# Minibinder edits against a Bacillales Nudix hydrolase domain-containing protein

Target sequence: MNRRRACAAIIENDSILLVKEVFPDKVMWGLPGGGLEEGESFEEAVIREVKEEVTLDVEVERLLYTGTYALGEERCYLVTKATEQRAVLGFDPEEDKLHYLADLRWFPLSSQKEHVQVAKVLSALKLDVI

Starting minibinder, 83 residues: MIEILKKYPPIKVTDENGKKYHAEVIKIKDDKGEYKFVFSLFPIDENGEVSWPYLFPKPVAKDEELTKERFKEISLELLKSLQ

Predicted starting complex, target first:
Amino acid sequence: MNRRRACAAIIENDSILLVKEVFPDKVMWGLPGGGLEEGESFEEAVIREVKEEVTLDVEVERLLYTGTYALGEERCYLVTKATEQRAVLGFDPEEDKLHYLADLRWFPLSSQKEHVQVAKVLSALKLDVI
Amino acid sequence: MIEILKKYPPIKVTDENGKKYHAEVIKIKDDKGEYKFVFSLFPIDENGEVSWPYLFPKPVAKDEELTKERFKEISLELLKSLQ
Repeated sequence: MNRRRACAAIIENDSILLVKEVFPDKVMWGLPGGGLEEGESFEEAVIREVKEEVTLDVEVERLLYTGTYALGEERCYLVTKATEQRAVLGFDPEEDKLHYLADLRWFPLSSQKEHVQVAKVLSALKLDVI
Repeated sequence: MIEILKKYPPIKVTDENGKKYHAEVIKIKDDKGEYKFVFSLFPIDENGEVSWPYLFPKPVAKDEELTKERFKEISLELLKSLQ
């Protein structure tokens, strides 16, 4: 079912990791994540997507929020690195030139208070970042 | 299965506070067989890049179409609902 997706809040030093996604008509920053594969739980999906997109092995700490995205349900999980690793953009040798990941970056949480996903993360963590 | 029936050309809209959005709308037939427009309103930052969208599904008739003028009008109405 392609209506369900999982995404990850990866937080270090008061910053959150976002990925830059390029489309024909826009360039978007969002939480690492993607659609569930057949037979996959939400937690399995978020672990796989984080590995694929930003090359981190992570463990799920807890669910932060549930919500909707364009075609269905989104769940966001707080995750932590299982080992000492640096986030690096994943490679896809068959990358679609019209839709691809172009970058990753750590953003201070305070700079992302108006980001729709990050606002929900902040609310779920009960963080009052000024 | 959700079926995307039509993807309309995106527009840019500015709300009454001067905040800018990249607006998209698609027409779908959802998994219950219902037809909807799904409006996605992405805030635009200082670099012209966007963040995650606000989403507004709206039930519609099977043959209903959307003009650019109506697309803009509805998007502005939806942005007011966020305030």

The site on this Nudix protein includes an exposed strand, Lys26 to Gly30, preceded by Asp25. Three other target segments contribute: the N-terminus from Met1 to Arg5, the loop from Tyr69 to Leu71, and the stretch from Glu114 to Gln117, where a loop enters a helix.

All structures here are computer models, and all binding effects are predicted from them rather than measured. Each mutant is made from and compared with the working design, meaning the best design so far.

## The exposed strand and the Val116 patch

The double edit Val50→Met/Ser51→Ala is predicted to be severely damaging. In the starting binder, Val50 pairs its strand with the target's through backbone hydrogen bonds to Val27 and Trp29, and rests against Lys26 and Met28. Binder loop residue Ser51 touches target His115. The mutant cannot be placed reliably on the target. A longer, unbranched methionine may disturb the strand pairing, but its effect cannot be separated from the loss of serine.

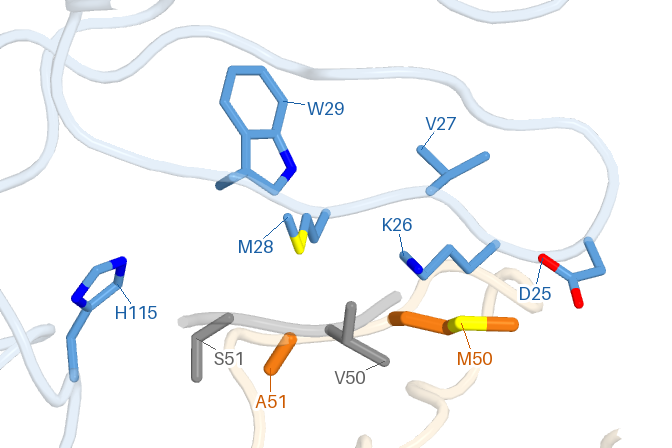
Binder edits Val50→Met/Ser51→Ala, with old side chains in gray, new ones in orange, and target Asp25 to Trp29 and His115 in blue. These views use one predicted model apiece and draw its polar contacts as dashes; the description keeps to bonds found in a majority of the models.

With Trp52→Gln/Pro53→Ala, the modelled interaction gets much weaker. Trp52 reaches from a binder loop to target Arg5, Met28, Val116 and Gln117, while its neighbor Pro53 only grazes Val116. No dependable binding mode emerges after the edits. Glutamine lacks the broad ring that spans these segments and alanine may loosen the loop, so either edit could contribute.

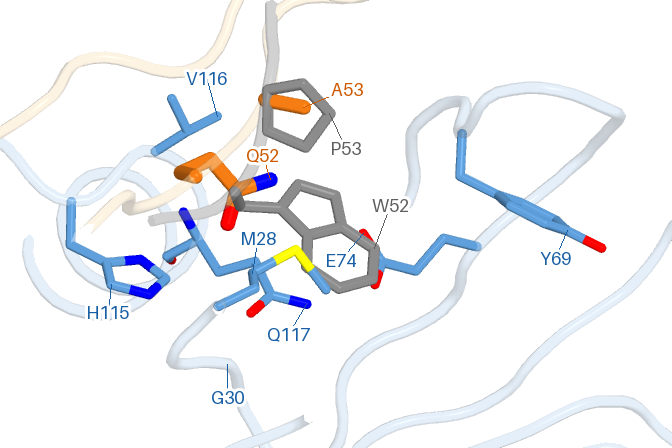
Trp52→Gln/Pro53→Ala overlaid on the working design's pose, with target residues including Met28, Val116 and Gln117.

## Charge pairs at target Arg3 and Glu114

Asp31→Glu is predicted to be tolerated, with no gain, and is not kept. Both acids form a salt bridge from this binder loop to target Arg3, which suggests that the loop can accommodate an extra methylene while holding the charge in place.

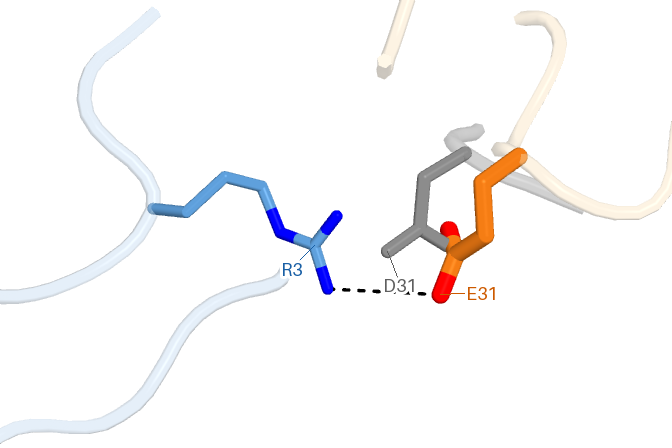
Binder edit Asp31→Glu beside target Arg3.

Lys19→Phe is computed to be neutral, so lysine stays. On binder strand 3, Lys19 forms a salt bridge with target Glu114, whereas phenylalanine makes no persistent contact with the target. That charge pair apparently adds little to predicted binding, perhaps because water competes well for both charges.

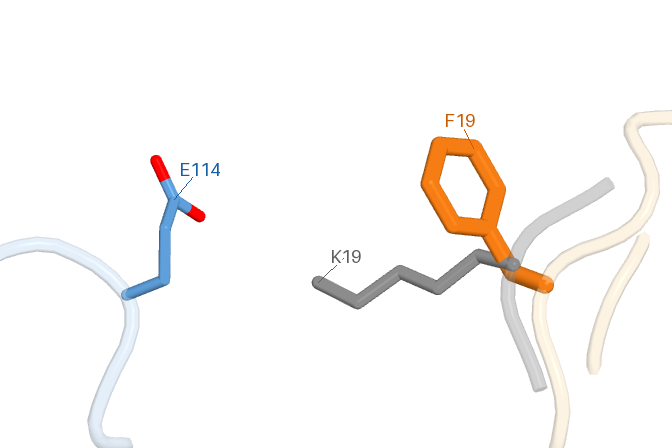
Binder edit Lys19→Phe beside target Glu114.

## The target's N-terminus and Val116

The pair Ile2→Val/Tyr54→His is predicted to be advantageous and becomes part of the working design. In the binder's N-terminal loop, Ile2 lies against target Arg3 and Leu71, while the shorter valine meets target Met1 instead. On binder strand 6, histidine keeps the contact that tyrosine makes with target Val116.

Elsewhere, binder Asp31 gains a contact with target Met1, and binder Glu49 loses its packing against target Trp29. A closer fit around the target's N-terminus is a plausible reason for the gain, but neither edit is tested alone, so the credit belongs to the pair.

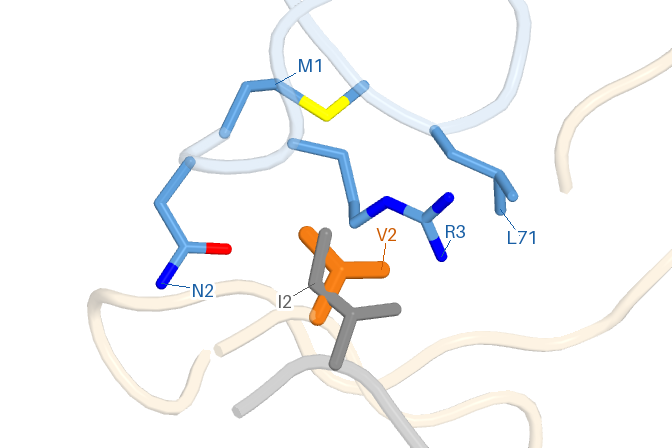
Binder edit Ile2→Val with target Met1, Asn2, Arg3 and Leu71.

## Around target Asp25 to Met28 and the Ala70 loop

His22→Asn makes the modelled interaction far weaker. From binder strand 3, the histidine lies against target Asp25 and Lys26, and with asparagine the binder's placement becomes uncertain. Asparagine can mimic some of histidine's hydrogen bonding, so the reach or flat surface of the ring may be what matters.

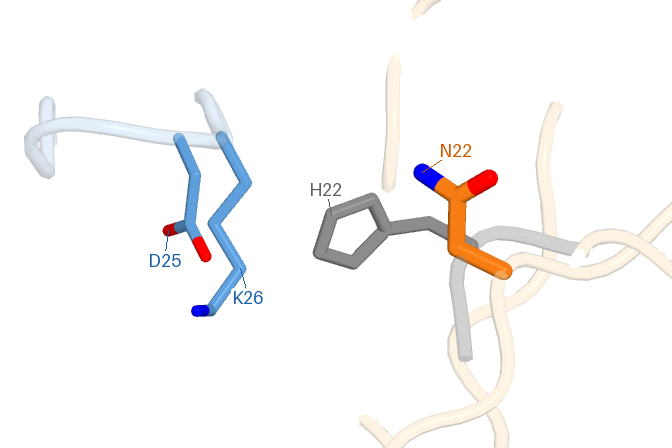
Binder edit His22→Asn next to target Asp25 and Lys26.

Ile4→Met/Pro10→Arg is computed to be strongly unfavorable. Ile4, on binder strand 1, contacts target Leu71, and binder loop residue Pro10 sits against target Asp25. The mutant gives no trustworthy complex, even though arginine could in principle pair with the aspartate. Losing proline's rigidity may be costly, but the methionine could also be responsible.

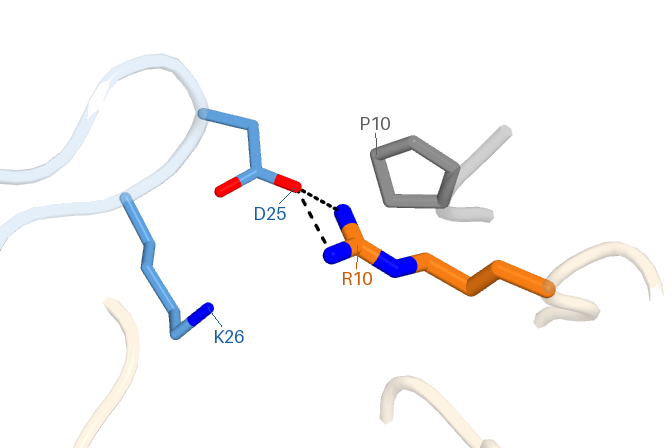
Binder edit Pro10→Arg near target Asp25 and Lys26.

For Val50→Trp, the prediction is again severely damaging. Valine's backbone pairing with target Val27 and Trp29 gives way to a poorly defined complex. A small β-branched residue suits a strand, and a bulky indole probably cannot fit against target Lys26 and Met28 while the backbones stay close. This reading also fits the earlier methionine mutant.

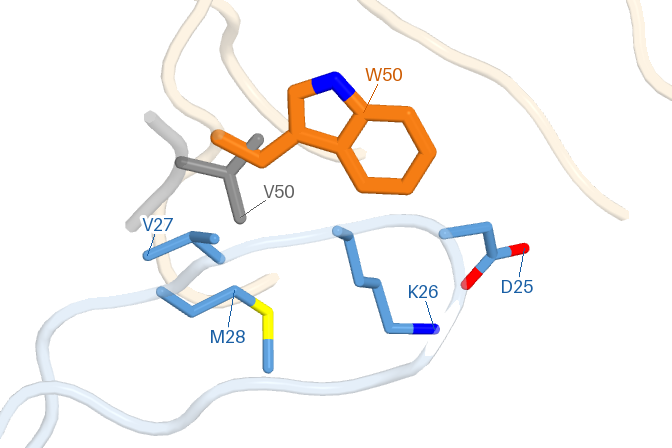
Binder edit Val50→Trp against target Asp25, Lys26, Val27 and Met28.

The modelled interaction gets much weaker with Val38→Asp. Valine on binder strand 4 makes a nonpolar contact with target Ala70, and the aspartate mutant has no reliable docked position. A likely cause is the cost of taking a carboxylate out of water to face a methyl group that cannot balance its charge.

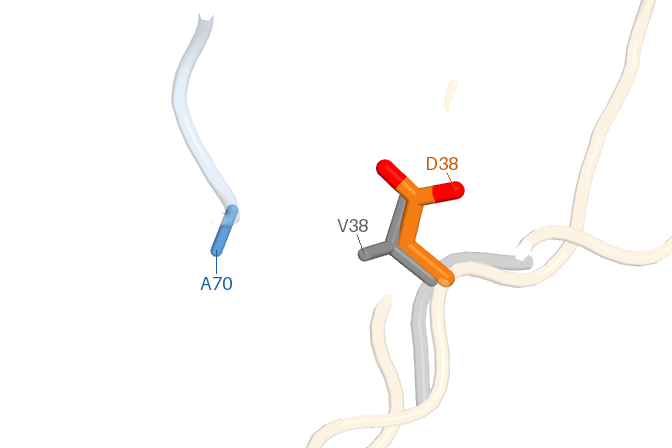
Binder edit Val38→Asp facing target Ala70.

Phe42→Ile is computed to be highly unfavorable. Also on binder strand 4, Phe42 covers target Lys26 and Met28, but with isoleucine the model cannot settle on an interface. Hydrophobicity alone seems insufficient here, and the two long target side chains may need a broad aromatic face to lie against.

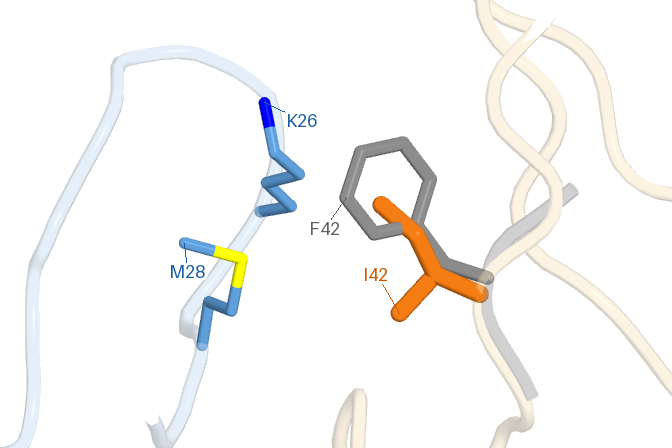
Phe42→Ile superimposed on the working design's pose, with target Lys26 and Met28.

## Along target Tyr69 to Leu71

Val2→Leu is predicted to be damaging, though less so than the preceding edit, and valine stays. Leucine keeps the binder loop's contact with target Met1 and adds one with target Leu71. However, binder Asp31 loses its contact with target Met1, and binder Val38 loses its contact with target Ala70. The larger side chain may gain its local contact by shifting other parts of the interface apart.

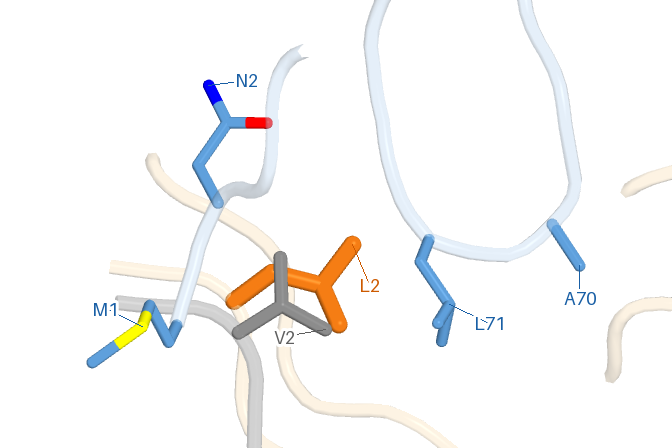
Binder edit Val2→Leu among target Met1, Asn2, Ala70 and Leu71.

With Leu55→Val, the modelled interaction gets stronger, and the edit joins Val2 and His54 in the working design. Leucine on binder strand 6 touches target Tyr69 and Ala70, whereas valine touches only Tyr69. The contacts alone do not explain the gain. Valine's preference for strands, or an easier fit against the target loop, might account for it.

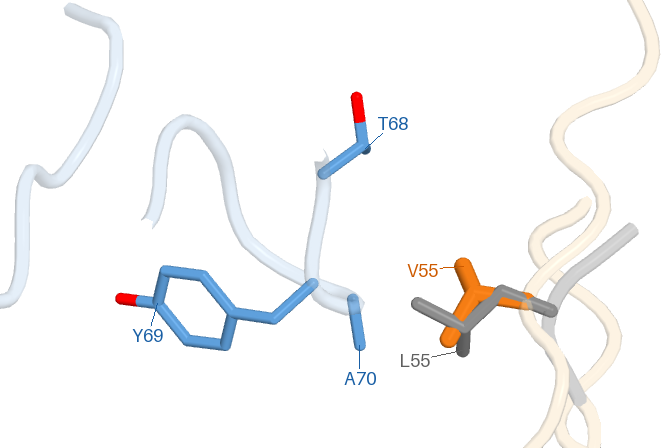
Binder edit Leu55→Val alongside target Thr68, Tyr69 and Ala70.

## Target Met1 and Asn2

In this updated background, Asp31→Glu is computed to be neutral and is not adopted. Binder Asp31 now lies against target Met1 and Asn2 and hydrogen bonds to the Asn2 backbone. Glutamate keeps both interactions with Asn2 but loses Met1. Either acid appears adequate in this loop, as it does when the partner is target Arg3.

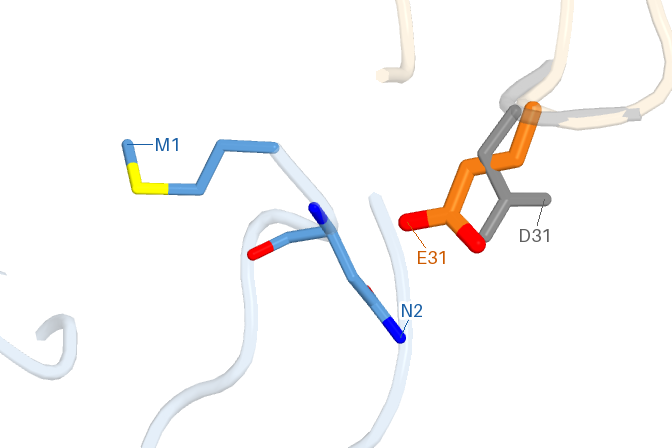
Binder edit Asp31→Glu beside target Met1 and Asn2.

Met1→Ser/Asp31→Glu leaves the modelled interaction about as strong as before, and the working design is unchanged. The binder's first residue trades a backbone hydrogen bond with target Met1 for simple packing against it. Binder Glu31 also touches target Met1, without aspartate's hydrogen bond to target Asn2. These particular bonds seem dispensable, possibly because chain ends rearrange easily.

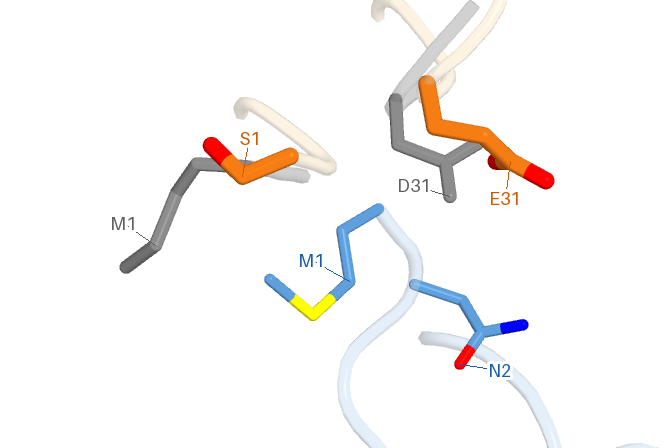
Binder edits Met1→Ser/Asp31→Glu with target Met1 and Asn2.

## The strand surface at target Lys20 and Lys26

Phe42→Arg/Glu49→Lys is predicted to be very damaging. In the working design, Phe42 rests on target Lys26 and Met28. Glu49, on binder strand 5, forms a salt bridge with target Lys20, touches Val27 and hydrogen bonds to Trp29. No credible bound arrangement is found for the mutant. Two new positive charges near target lysines probably cause repulsion, but replacing Phe42 alone is already very costly with isoleucine, so the share due to Glu49→Lys is unknown.

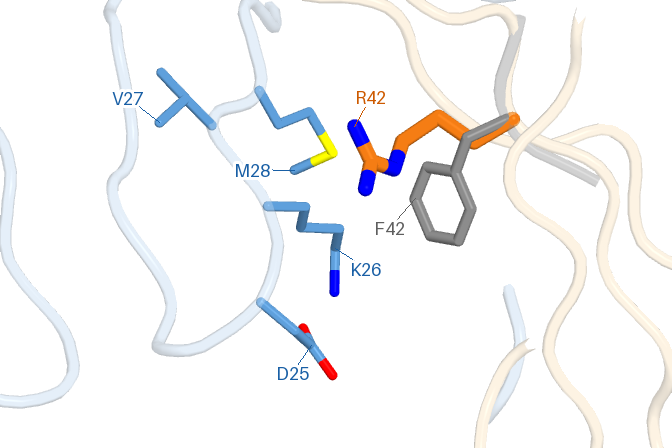
Phe42→Arg laid over the working design's pose, with target Asp25 to Met28.

## Target Leu71 and the neighboring chain ends

Ile4→Val is predicted to be tolerated without benefit, so isoleucine remains. Shortening this side chain on binder strand 1 reduces its packing against target Leu71 to a glancing touch. Close contact there appears to be optional.

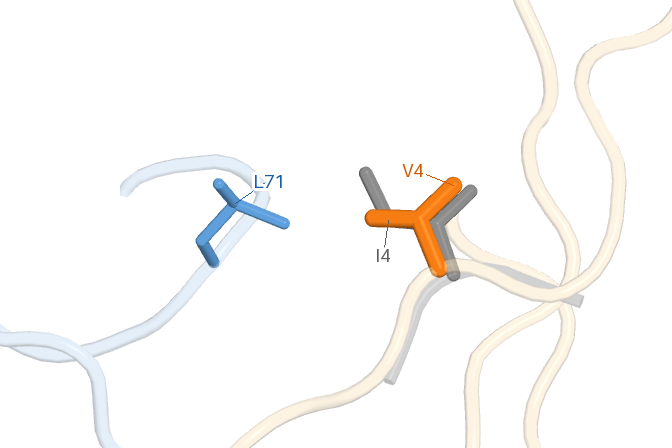
Binder edit Ile4→Val near target Leu71.

The combination Met1→Ser/Ile4→Val is also computed to be neutral and is not carried forward. Binder Ser1 only brushes target Asn2, and the backbone hydrogen bond to target Met1 is gone. Binder Val4 skims target Arg3 and Leu71, in place of isoleucine's firmer contact with Leu71. Loosening both positions at little cost suggests that neither anchors the complex.

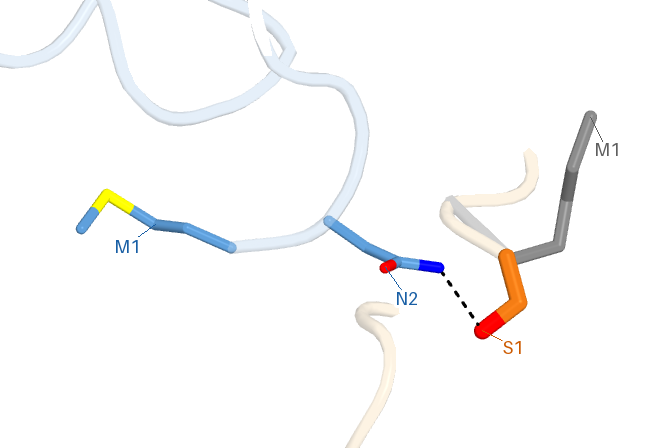
Binder edit Met1→Ser near target Met1 and Asn2.

## The whole interface

The best design overall carries Ile2→Val/Tyr54→His/Leu55→Val. Its modelled interaction is far stronger than that of the starting binder, and its interface is predicted with confidence.

Final sequence: MVEILKKYPPIKVTDENGKKYHAEVIKIKDDKGEYKFVFSLFPIDENGEVSWPHVFPKPVAKDEELTKERFKEISLELLKSLQ

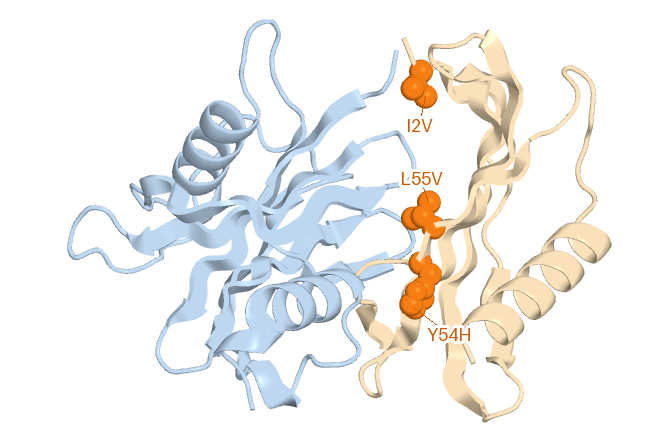
The final complex, with the target in pale blue, the binder in pale orange and the side chains that differ from the start as orange spheres.

The predictions favor a binder that pairs with the target's exposed strand and covers the side chains along it. That calls for a compact valine at binder position 50, an aromatic Phe42 over target Lys26 and Met28, and the ring of His22 against target Asp25 and Lys26. Opposite target Ala70, they favor the nonpolar Val38. Binder Trp52, which spans several target segments, and Glu49, which pairs with target Lys20, also look worth keeping, as does Pro10, although the evidence for these three comes only from double edits.

Smaller side chains are favored at two other binder positions. Valine does better than leucine at both 2 and 55, while His54 is supported only together with Val2. There is more freedom at binder positions 1, 4, 19 and 31, where serine, valine, phenylalanine and glutamate, respectively, leave predicted binding about the same.

The edits to avoid, by these predictions, are those that add bulk at binder position 50, put an acid against target Ala70, or remove the rings at binder positions 22 and 42. Positive charges facing target Lys20 and Lys26 are also suspect.